# Nanobody Mutations at the Surface of an Anti-Sigma-Factor Antagonist

Target, an anti-sigma-factor antagonist from Methanoregulaceae: MDLPETTFTLTVAKHDTAAILSVKGRIDATTAGEFEGAINSHIGMGERQIILDLSGLAYISSGGLRVLLATAKKLHSNGDRFVLCGLSVEVQKVMNLAGFTTIFSIYATVSDALAAVSSPK

Starting nanobody, the first incumbent, numbered sequentially from its first residue: QVQLAESGGGLVQAGGSLRLSCAASGRTDILRYMGWFRQAPGKERDFVAGIWFLNGDTYYADSVKGRFTITRDNYKNTLYLQMDSLKPEDTAVYYCKGLLETGEGTIKGGVWGQGTLVTVSS

This is the structural model for those sequences.
């Protein structure tokens, strides 16, 4: 069976001054643009601390990695925080292969990420 | 099977320019991203600039934005980094990196070049 055209979902939960964006499914070359648009809409709503929970993410393409870099750059240029958490073994492998594991703040769980963004700068 | 070979490193005075090249050979049809990273003595390898083949987007580290320009020659499968207004803190070994992605967007692996040394004297 062919997969649906849309291969991911994004849900948002607010916790104090942080927004937790939870991604489920796959981010491939055909959906990376929708992924970028979804993240940017929440940045545009004034959220200053973004936690991207990737625990439901089965796969991320090079286009999806580009979106992570663009998001980090946008938030950091405004003095905001952008952190990742919950990387699966497969997604962590991809991040290692790209050389990006030292670029991002990555935590094991949402709880760890929340603690990190609650700390003073 | 992709090989990356950097060239163009050397010694240059502060304020000067260099152009790095990275030639890709082998199965270059599966390259989706190429970029430059650098490693200063005693430091981890840091992102410098990248270019995404699907849409041509470029990204730069803040420390090099406005001074460095990444470009790609699709015909020759060669990545370039034009480095202008060089500073002593740009001194590092510069590495070319490629991501290999096939078919349905599956990343099969990554490949690094061997590096080229850039030394910027004051």
């Amino acid at each position: 069976m062919d997969l649906p055209e849309t291969t991911f979902t994004l849900t948002v939960a607010k916790h104090d001054t942080a927004a937790i964006l939870s991604v489920k499914g796959r981010i491939d070359a055909t959906t990376a643009g929708e992924f970028e648009g979804a993240i940017n809409s929440h940045i545009g709503m004034g959220e200053r601390q973004i936690i991207l929970d990737l625990s439901g993410l089965a796969y991320i393409s090079s286009g999806g990695l580009r979106v992570l870099l663009a998001t980090a750059k946008k938030l950091h240029s405004n003095g905001d925080r952008f952190v990742l958490c919950g990387l699966s073994v497969e997604v962590q492998k991809v991040m290692n292969l790209a050389g990006f594991t030292t670029i991002f703040s990555i935590y094991a769980t949402v709880s760890d990420a929340l603690a990190a963004v609650s700390s003073p700068k | 099977q992709v090989q990356l070979a950097e060239s163009g490193g050397g010694l240059v005075q502060a304020g000067g320019s260099l152009r790095l090249s990275c030639a890709a050979s082998g199965r270059t049809d599966i390259l989706r991203y190429m970029g430059w990273f650098r490693q200063a003595p005693g430091k981890e390898r840091d992102f410098v600039a990248g270019i995404w083949f699907l849409n041509g987007d470029t990204y730069y580290a803040d420390s090099v934005k406005g001074r460095f320009t990444i470009t790609r020659d699709n015909y020759k499968n060669t990545l370039y980094l034009q480095m202008d207004s060089l500073k002593p803190e740009d001194t590092a070994v510069y590495y070319c990196k490629g991501l290999l992605e096939t078919g349905e967007g599956t990343i099969k692996g990554g490949v690094w070049g061997q590096g080229t040394l850039v030394t910027v004297s004051s």

Every structure and every change in binding described here was computed, not measured.

## The tail of CDR3

The first design carried G to V at position 109, late in CDR3. The mutation was predicted to make a looser binder than the incumbent, which was kept. In the incumbent, G109 made only slight contact with target L97. The model could not place the variant reliably, so its contacts are unknown. Valine is bulkier than glycine, and there may have been little room for it here.

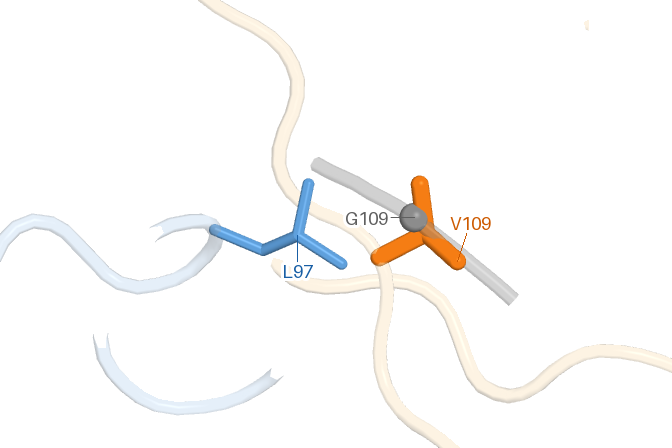
The G to V mutation at position 109 beside target L97, laid onto the earlier design's pose, with the old side chain in gray, the new one in orange and the target in blue. These views use one predicted model apiece and draw its polar contacts as dashes; the discussion ignores those that don't recur across predictions.

The next design combined G to M at position 105 with G to R at position 109, both in CDR3. The double mutant looked, by prediction, like a step backward, and the incumbent stayed. The backbone of G105 had hydrogen-bonded to target Y59, while G109 grazed target L97. No trustworthy pose emerged for the pair. Both mutations put a long side chain where there had been none, which may have crowded the loop, but the design cannot say which mattered more.

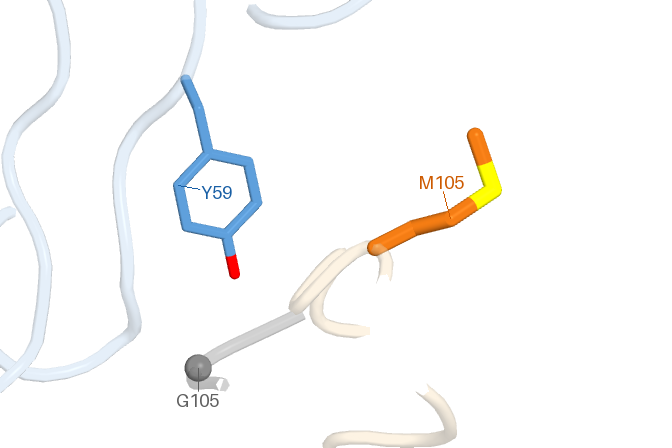
The G to M mutation at position 105 near target Y59, laid onto the earlier design's pose.

## CDR2 and the middle of CDR3

Y to R at position 59, in CDR2, came next. As a variant of the incumbent, it was predicted to be a much weaker binder of the target, and it was dropped. The binder's Y59 had packed against target A70, a small nonpolar residue. The mutant's own contacts could not be modelled with confidence. A plausible reason is that arginine gave up an aromatic ring for a charged chain that A70 cannot pair with.

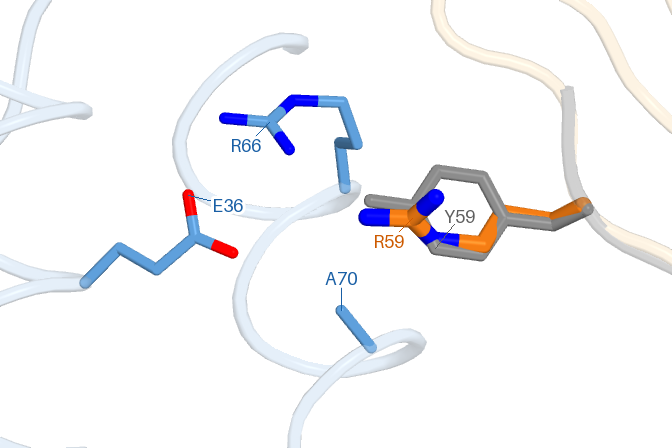
The Y to R mutation at position 59 near target E36, R66 and A70, laid onto the earlier design's pose.

In the design with E to N at position 101, in CDR3, the predicted interaction with the target was greatly weakened, so the incumbent remained. E101 had hydrogen-bonded to target S62. Asparagine can also form hydrogen bonds, but it is shorter and uncharged, and it may not have replaced that contact. The variant had no dependable pose in which to check this.

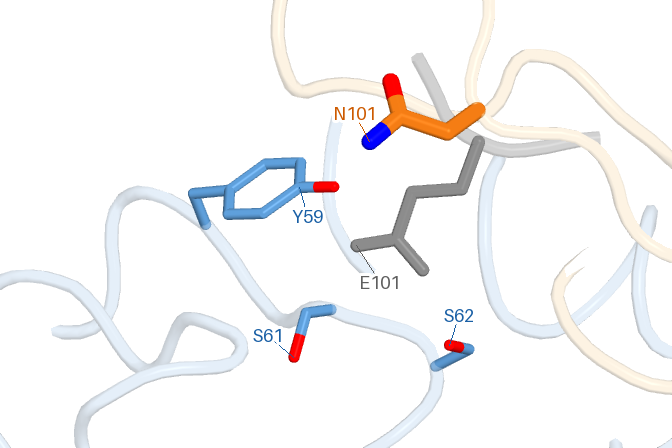
The E to N mutation at position 101 near target Y59, S61 and S62, laid onto the earlier design's pose.

L to T at position 99, also in CDR3, likely made a far looser binder than the incumbent, which was retained. L99 had packed against target L97 and A98, a greasy patch. Threonine is smaller and more polar, so it probably offered that patch less. How it actually sat against the target remained uncertain.

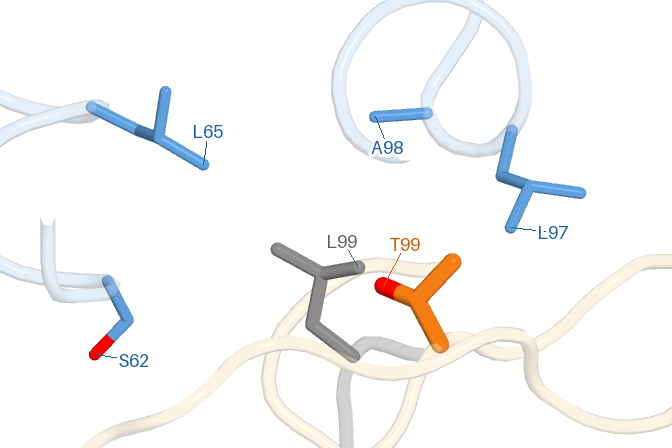
The L to T mutation at position 99 near target S62, L65, L97 and A98.

Position 99 changed again, this time L to P, together with L to I at position 54 in CDR2. The double mutant was predicted to be a large step backward and was not carried forward. L54 had no lasting contact with the target, whereas L99 packed against target L97 and A98. Proline has a smaller nonpolar side chain than leucine and may have filled that contact poorly. The pair was not separated, however, and its pose was unreliable.

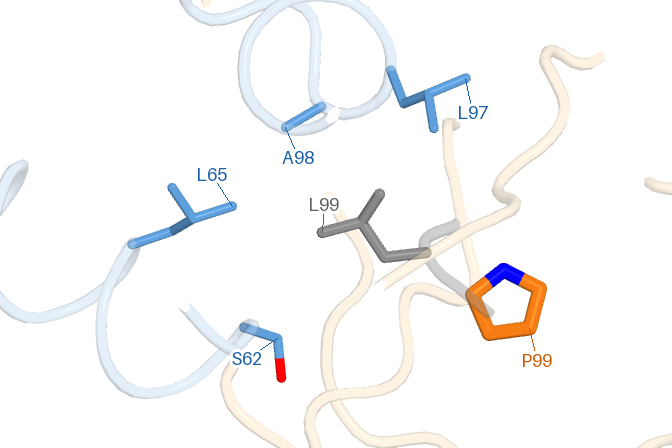
The L to P mutation at position 99 near target S62, L65, L97 and A98, laid onto the earlier design's pose.

## The base of CDR3 and the edge of CDR2

A design with T to I at position 106, near the base of CDR3, followed. As a variant of the incumbent, it was predicted to be a stronger binder of the target, and it became the new incumbent. T106 had only brushed target Y59, while I106 packed against target S61 and S62. The larger side chain probably covered more of the surface. The binding pose also shifted: E101 now hydrogen-bonded to the backbone of target S62 and R32 packed against that residue, while L99 lost its packing on target A98 and I107 its packing on S61.

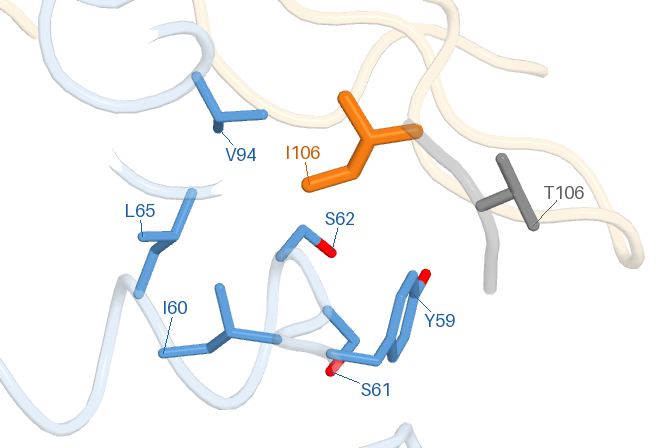
The T to I mutation at position 106 near target Y59, I60, S61, S62, L65 and V94.

Two CDR2 mutations were then made together: L to I at position 54 and T to P at position 58. In this variant, the predicted interaction with the target was greatly weakened, and the incumbent was kept. L54 had no steady partner on the target, and T58 made only a faint contact with target K73. These contacts do not explain so large a loss, and the new pose was too uncertain to help.

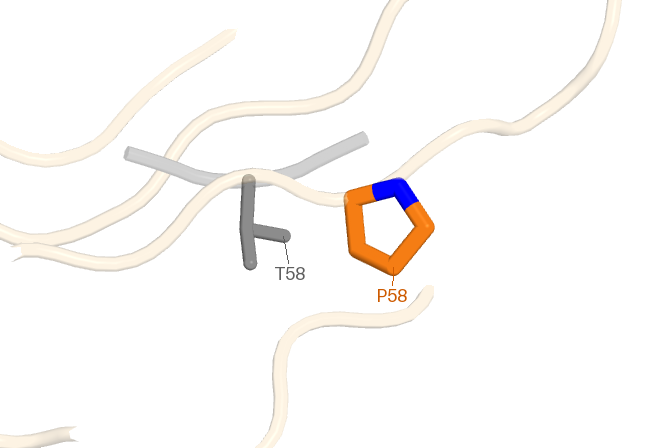
The T to P mutation at position 58, with no target residue close enough to be drawn.

T to R at position 58 was paired with L to I at position 99. The double mutant was likely a looser binder than the incumbent, which stood. T58 lay lightly against target K73, so arginine may have brought two positive charges together. L99 by now touched target S62, L65 and A98 only lightly, and isoleucine changed its shape but not its greasy character. Neither mutation can be blamed alone, and the variant's pose was not dependable.

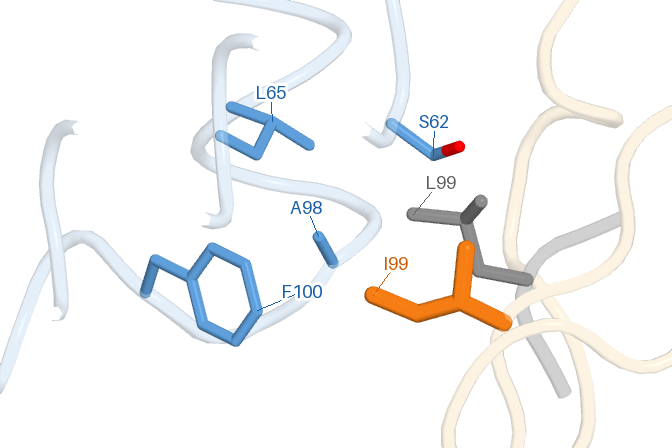
The L to I mutation at position 99 near target S62, L65, A98 and F100.

T to P returned at position 58, now with G to K at position 110, at the end of CDR3. The double mutant looked, by prediction, like a large improvement and became the incumbent. The mutated residues themselves explain little: P58 had no steady contact, and K110 only skimmed target L97. The pose shifted, though, and the binder's Y59 gained a hydrogen bond to the backbone of target A98 and packing on target F100. Y33 moved its packing from F100 to A98. Which mutation drove this is unknown.

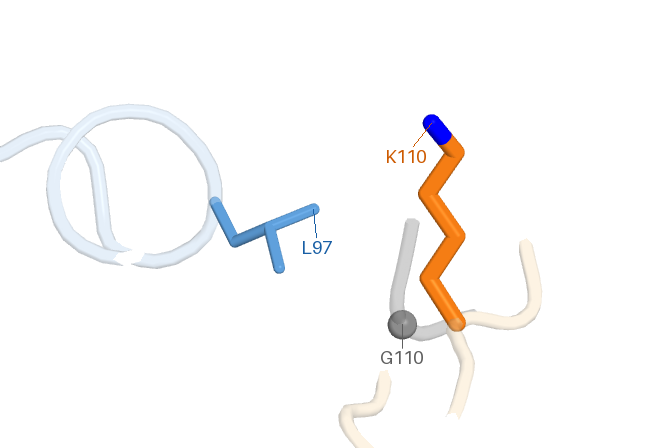
The G to K mutation at position 110 near target L97.

## Neighboring positions 107 and 106

I to V at position 107, in CDR3, was tested next. As a variant of the incumbent, it was predicted to be a weaker binder of the target, and it was set aside. The backbone hydrogen bond from position 107 to target Y59 survived the change. Nearby, W52 exchanged its packing on target S62 for a hydrogen bond to the same residue. Valine is slightly smaller than isoleucine, and that lost bulk may have loosened the fit.

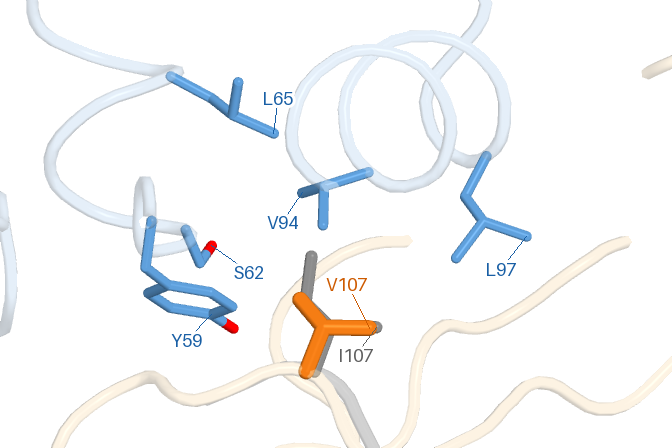
The I to V mutation at position 107 near target Y59, S62, L65, V94 and L97.

At position 106, I was changed to D. In this variant, the predicted interaction with the target was strengthened, and the design became the incumbent. I106 had packed against target Y59, whereas D106 hydrogen-bonded to it. An acidic side chain probably suited the polar part of that tyrosine. F47 also gained packing on target A98, although the backbone hydrogen bond from I107 to target Y59 was lost.

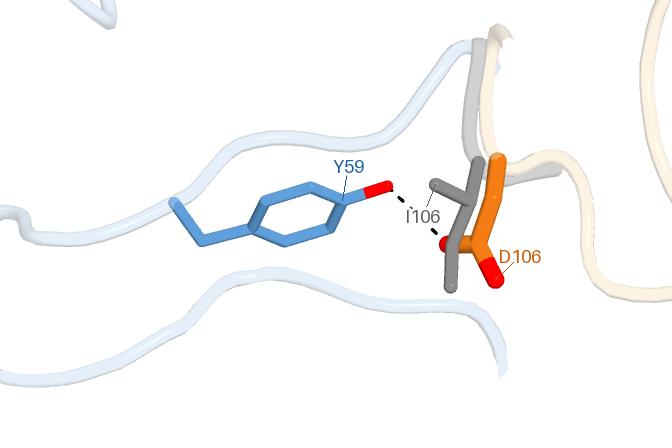
The I to D mutation at position 106 beside target Y59.

## CDR2 and CDR3 around target L97

Y to V at position 59 was combined with K to V at position 97, in CDR3. The pair likely made a far looser binder than the incumbent, which was retained. The binder's Y59 had packed on target L69, F100 and I103 and hydrogen-bonded to the backbone of A98; V59 kept only I103. K97 had hydrogen-bonded to the backbone of target L97, which V97 merely touched. Valine cannot make either side-chain hydrogen bond, a likely part of the loss. The pose shifted as well, and new contacts, including a salt bridge from D106 to target R26, did not compensate.

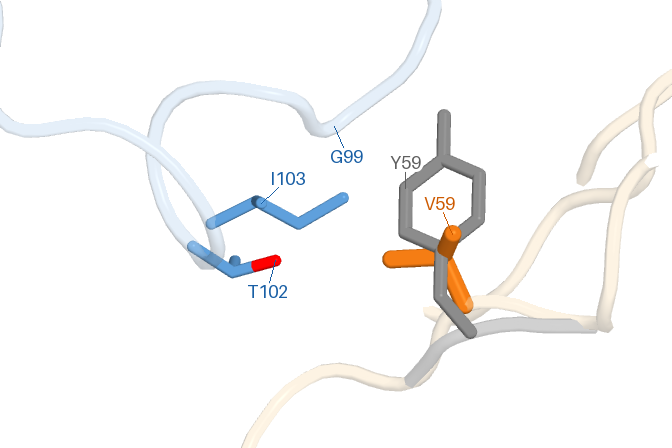
The Y to V mutation at position 59 near target G99, T102 and I103, with the old binder laid onto the new pose.

L to H at position 99 came next. The mutant looked, by prediction, like a large step backward, and the incumbent stayed. L99 had packed against target L97. Histidine is more polar, which probably suited that greasy neighbor poorly, though its placement was not resolved with any confidence.

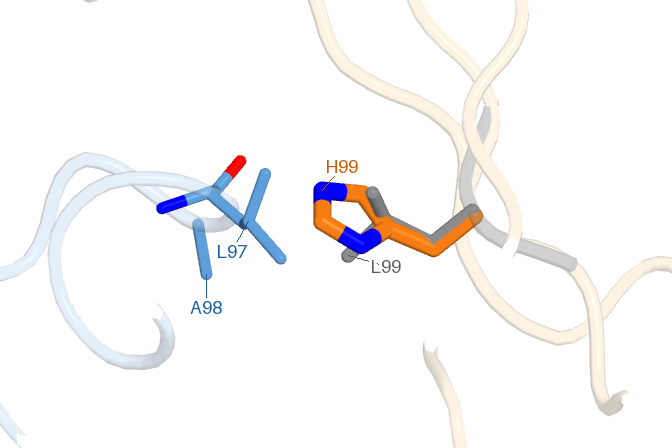
The L to H mutation at position 99 near target L97 and A98, laid onto the earlier design's pose.

N to P at position 55, in CDR2, was also tried. As a variant of the incumbent, it was predicted to bind the target about equally well, and it was not carried forward. Both residues made only marginal contact with target R66, so little was there to gain or lose.

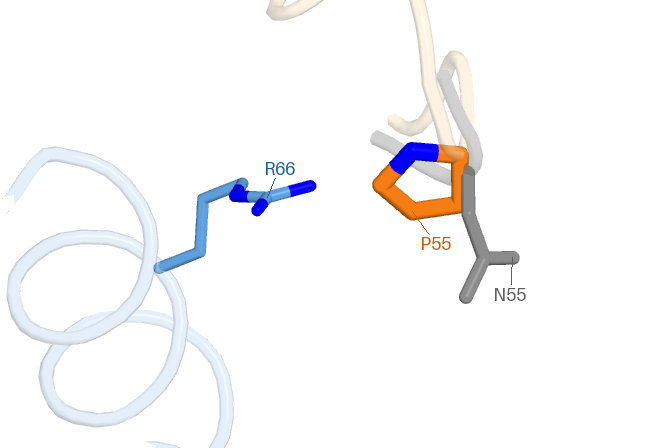
The N to P mutation at position 55 near target R66.

## The resulting nanobody

The best design carried T to P at position 58, T to D at position 106 and G to K at position 110, and was predicted to bind far better than the starting nanobody: QVQLAESGGGLVQAGGSLRLSCAASGRTDILRYMGWFRQAPGKERDFVAGIWFLNGDPYYADSVKGRFTITRDNYKNTLYLQMDSLKPEDTAVYYCKGLLETGEGDIKGKVWGQGTLVTVSS

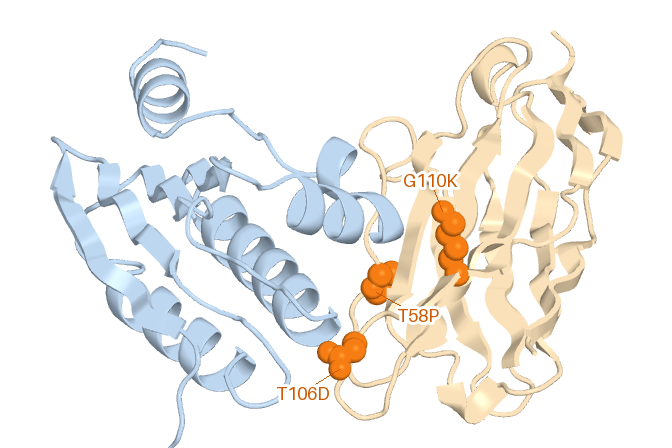
The whole complex, with the target in pale blue, the binder in pale orange and the side chains that differ from the start as orange spheres.

## What this target wants from a binder

The predictions favored a greasy, aromatic center with polar contacts around it. W52 packed across target S62, L65, R66, L69, A98 and F100, with Y33 and F47 also on A98; none of the three was mutated. At position 59 they favored tyrosine, which offers both a ring and a hydrogen bond. Arginine alone was much worse there, and valine was too, though only alongside a change at K97.

Position 99 called for leucine against target L97. Threonine and histidine each cost a great deal, while proline and isoleucine failed only in pairs. Position 101 favored glutamate facing S62, and position 107 favored isoleucine over valine. At position 106, isoleucine improved on threonine, and aspartate, hydrogen-bonded to target Y59, improved on isoleucine. D57, never varied, paired with target R66 at the start and K73 at the end, so an acidic residue there looks sensible.

Bulk at position 109 is best avoided, and probably at 105, though that was tested only in a pair. Proline at 58 did well beside lysine at 110 but poorly beside isoleucine at 54, so its own effect remains open. Position 55 appeared tolerant.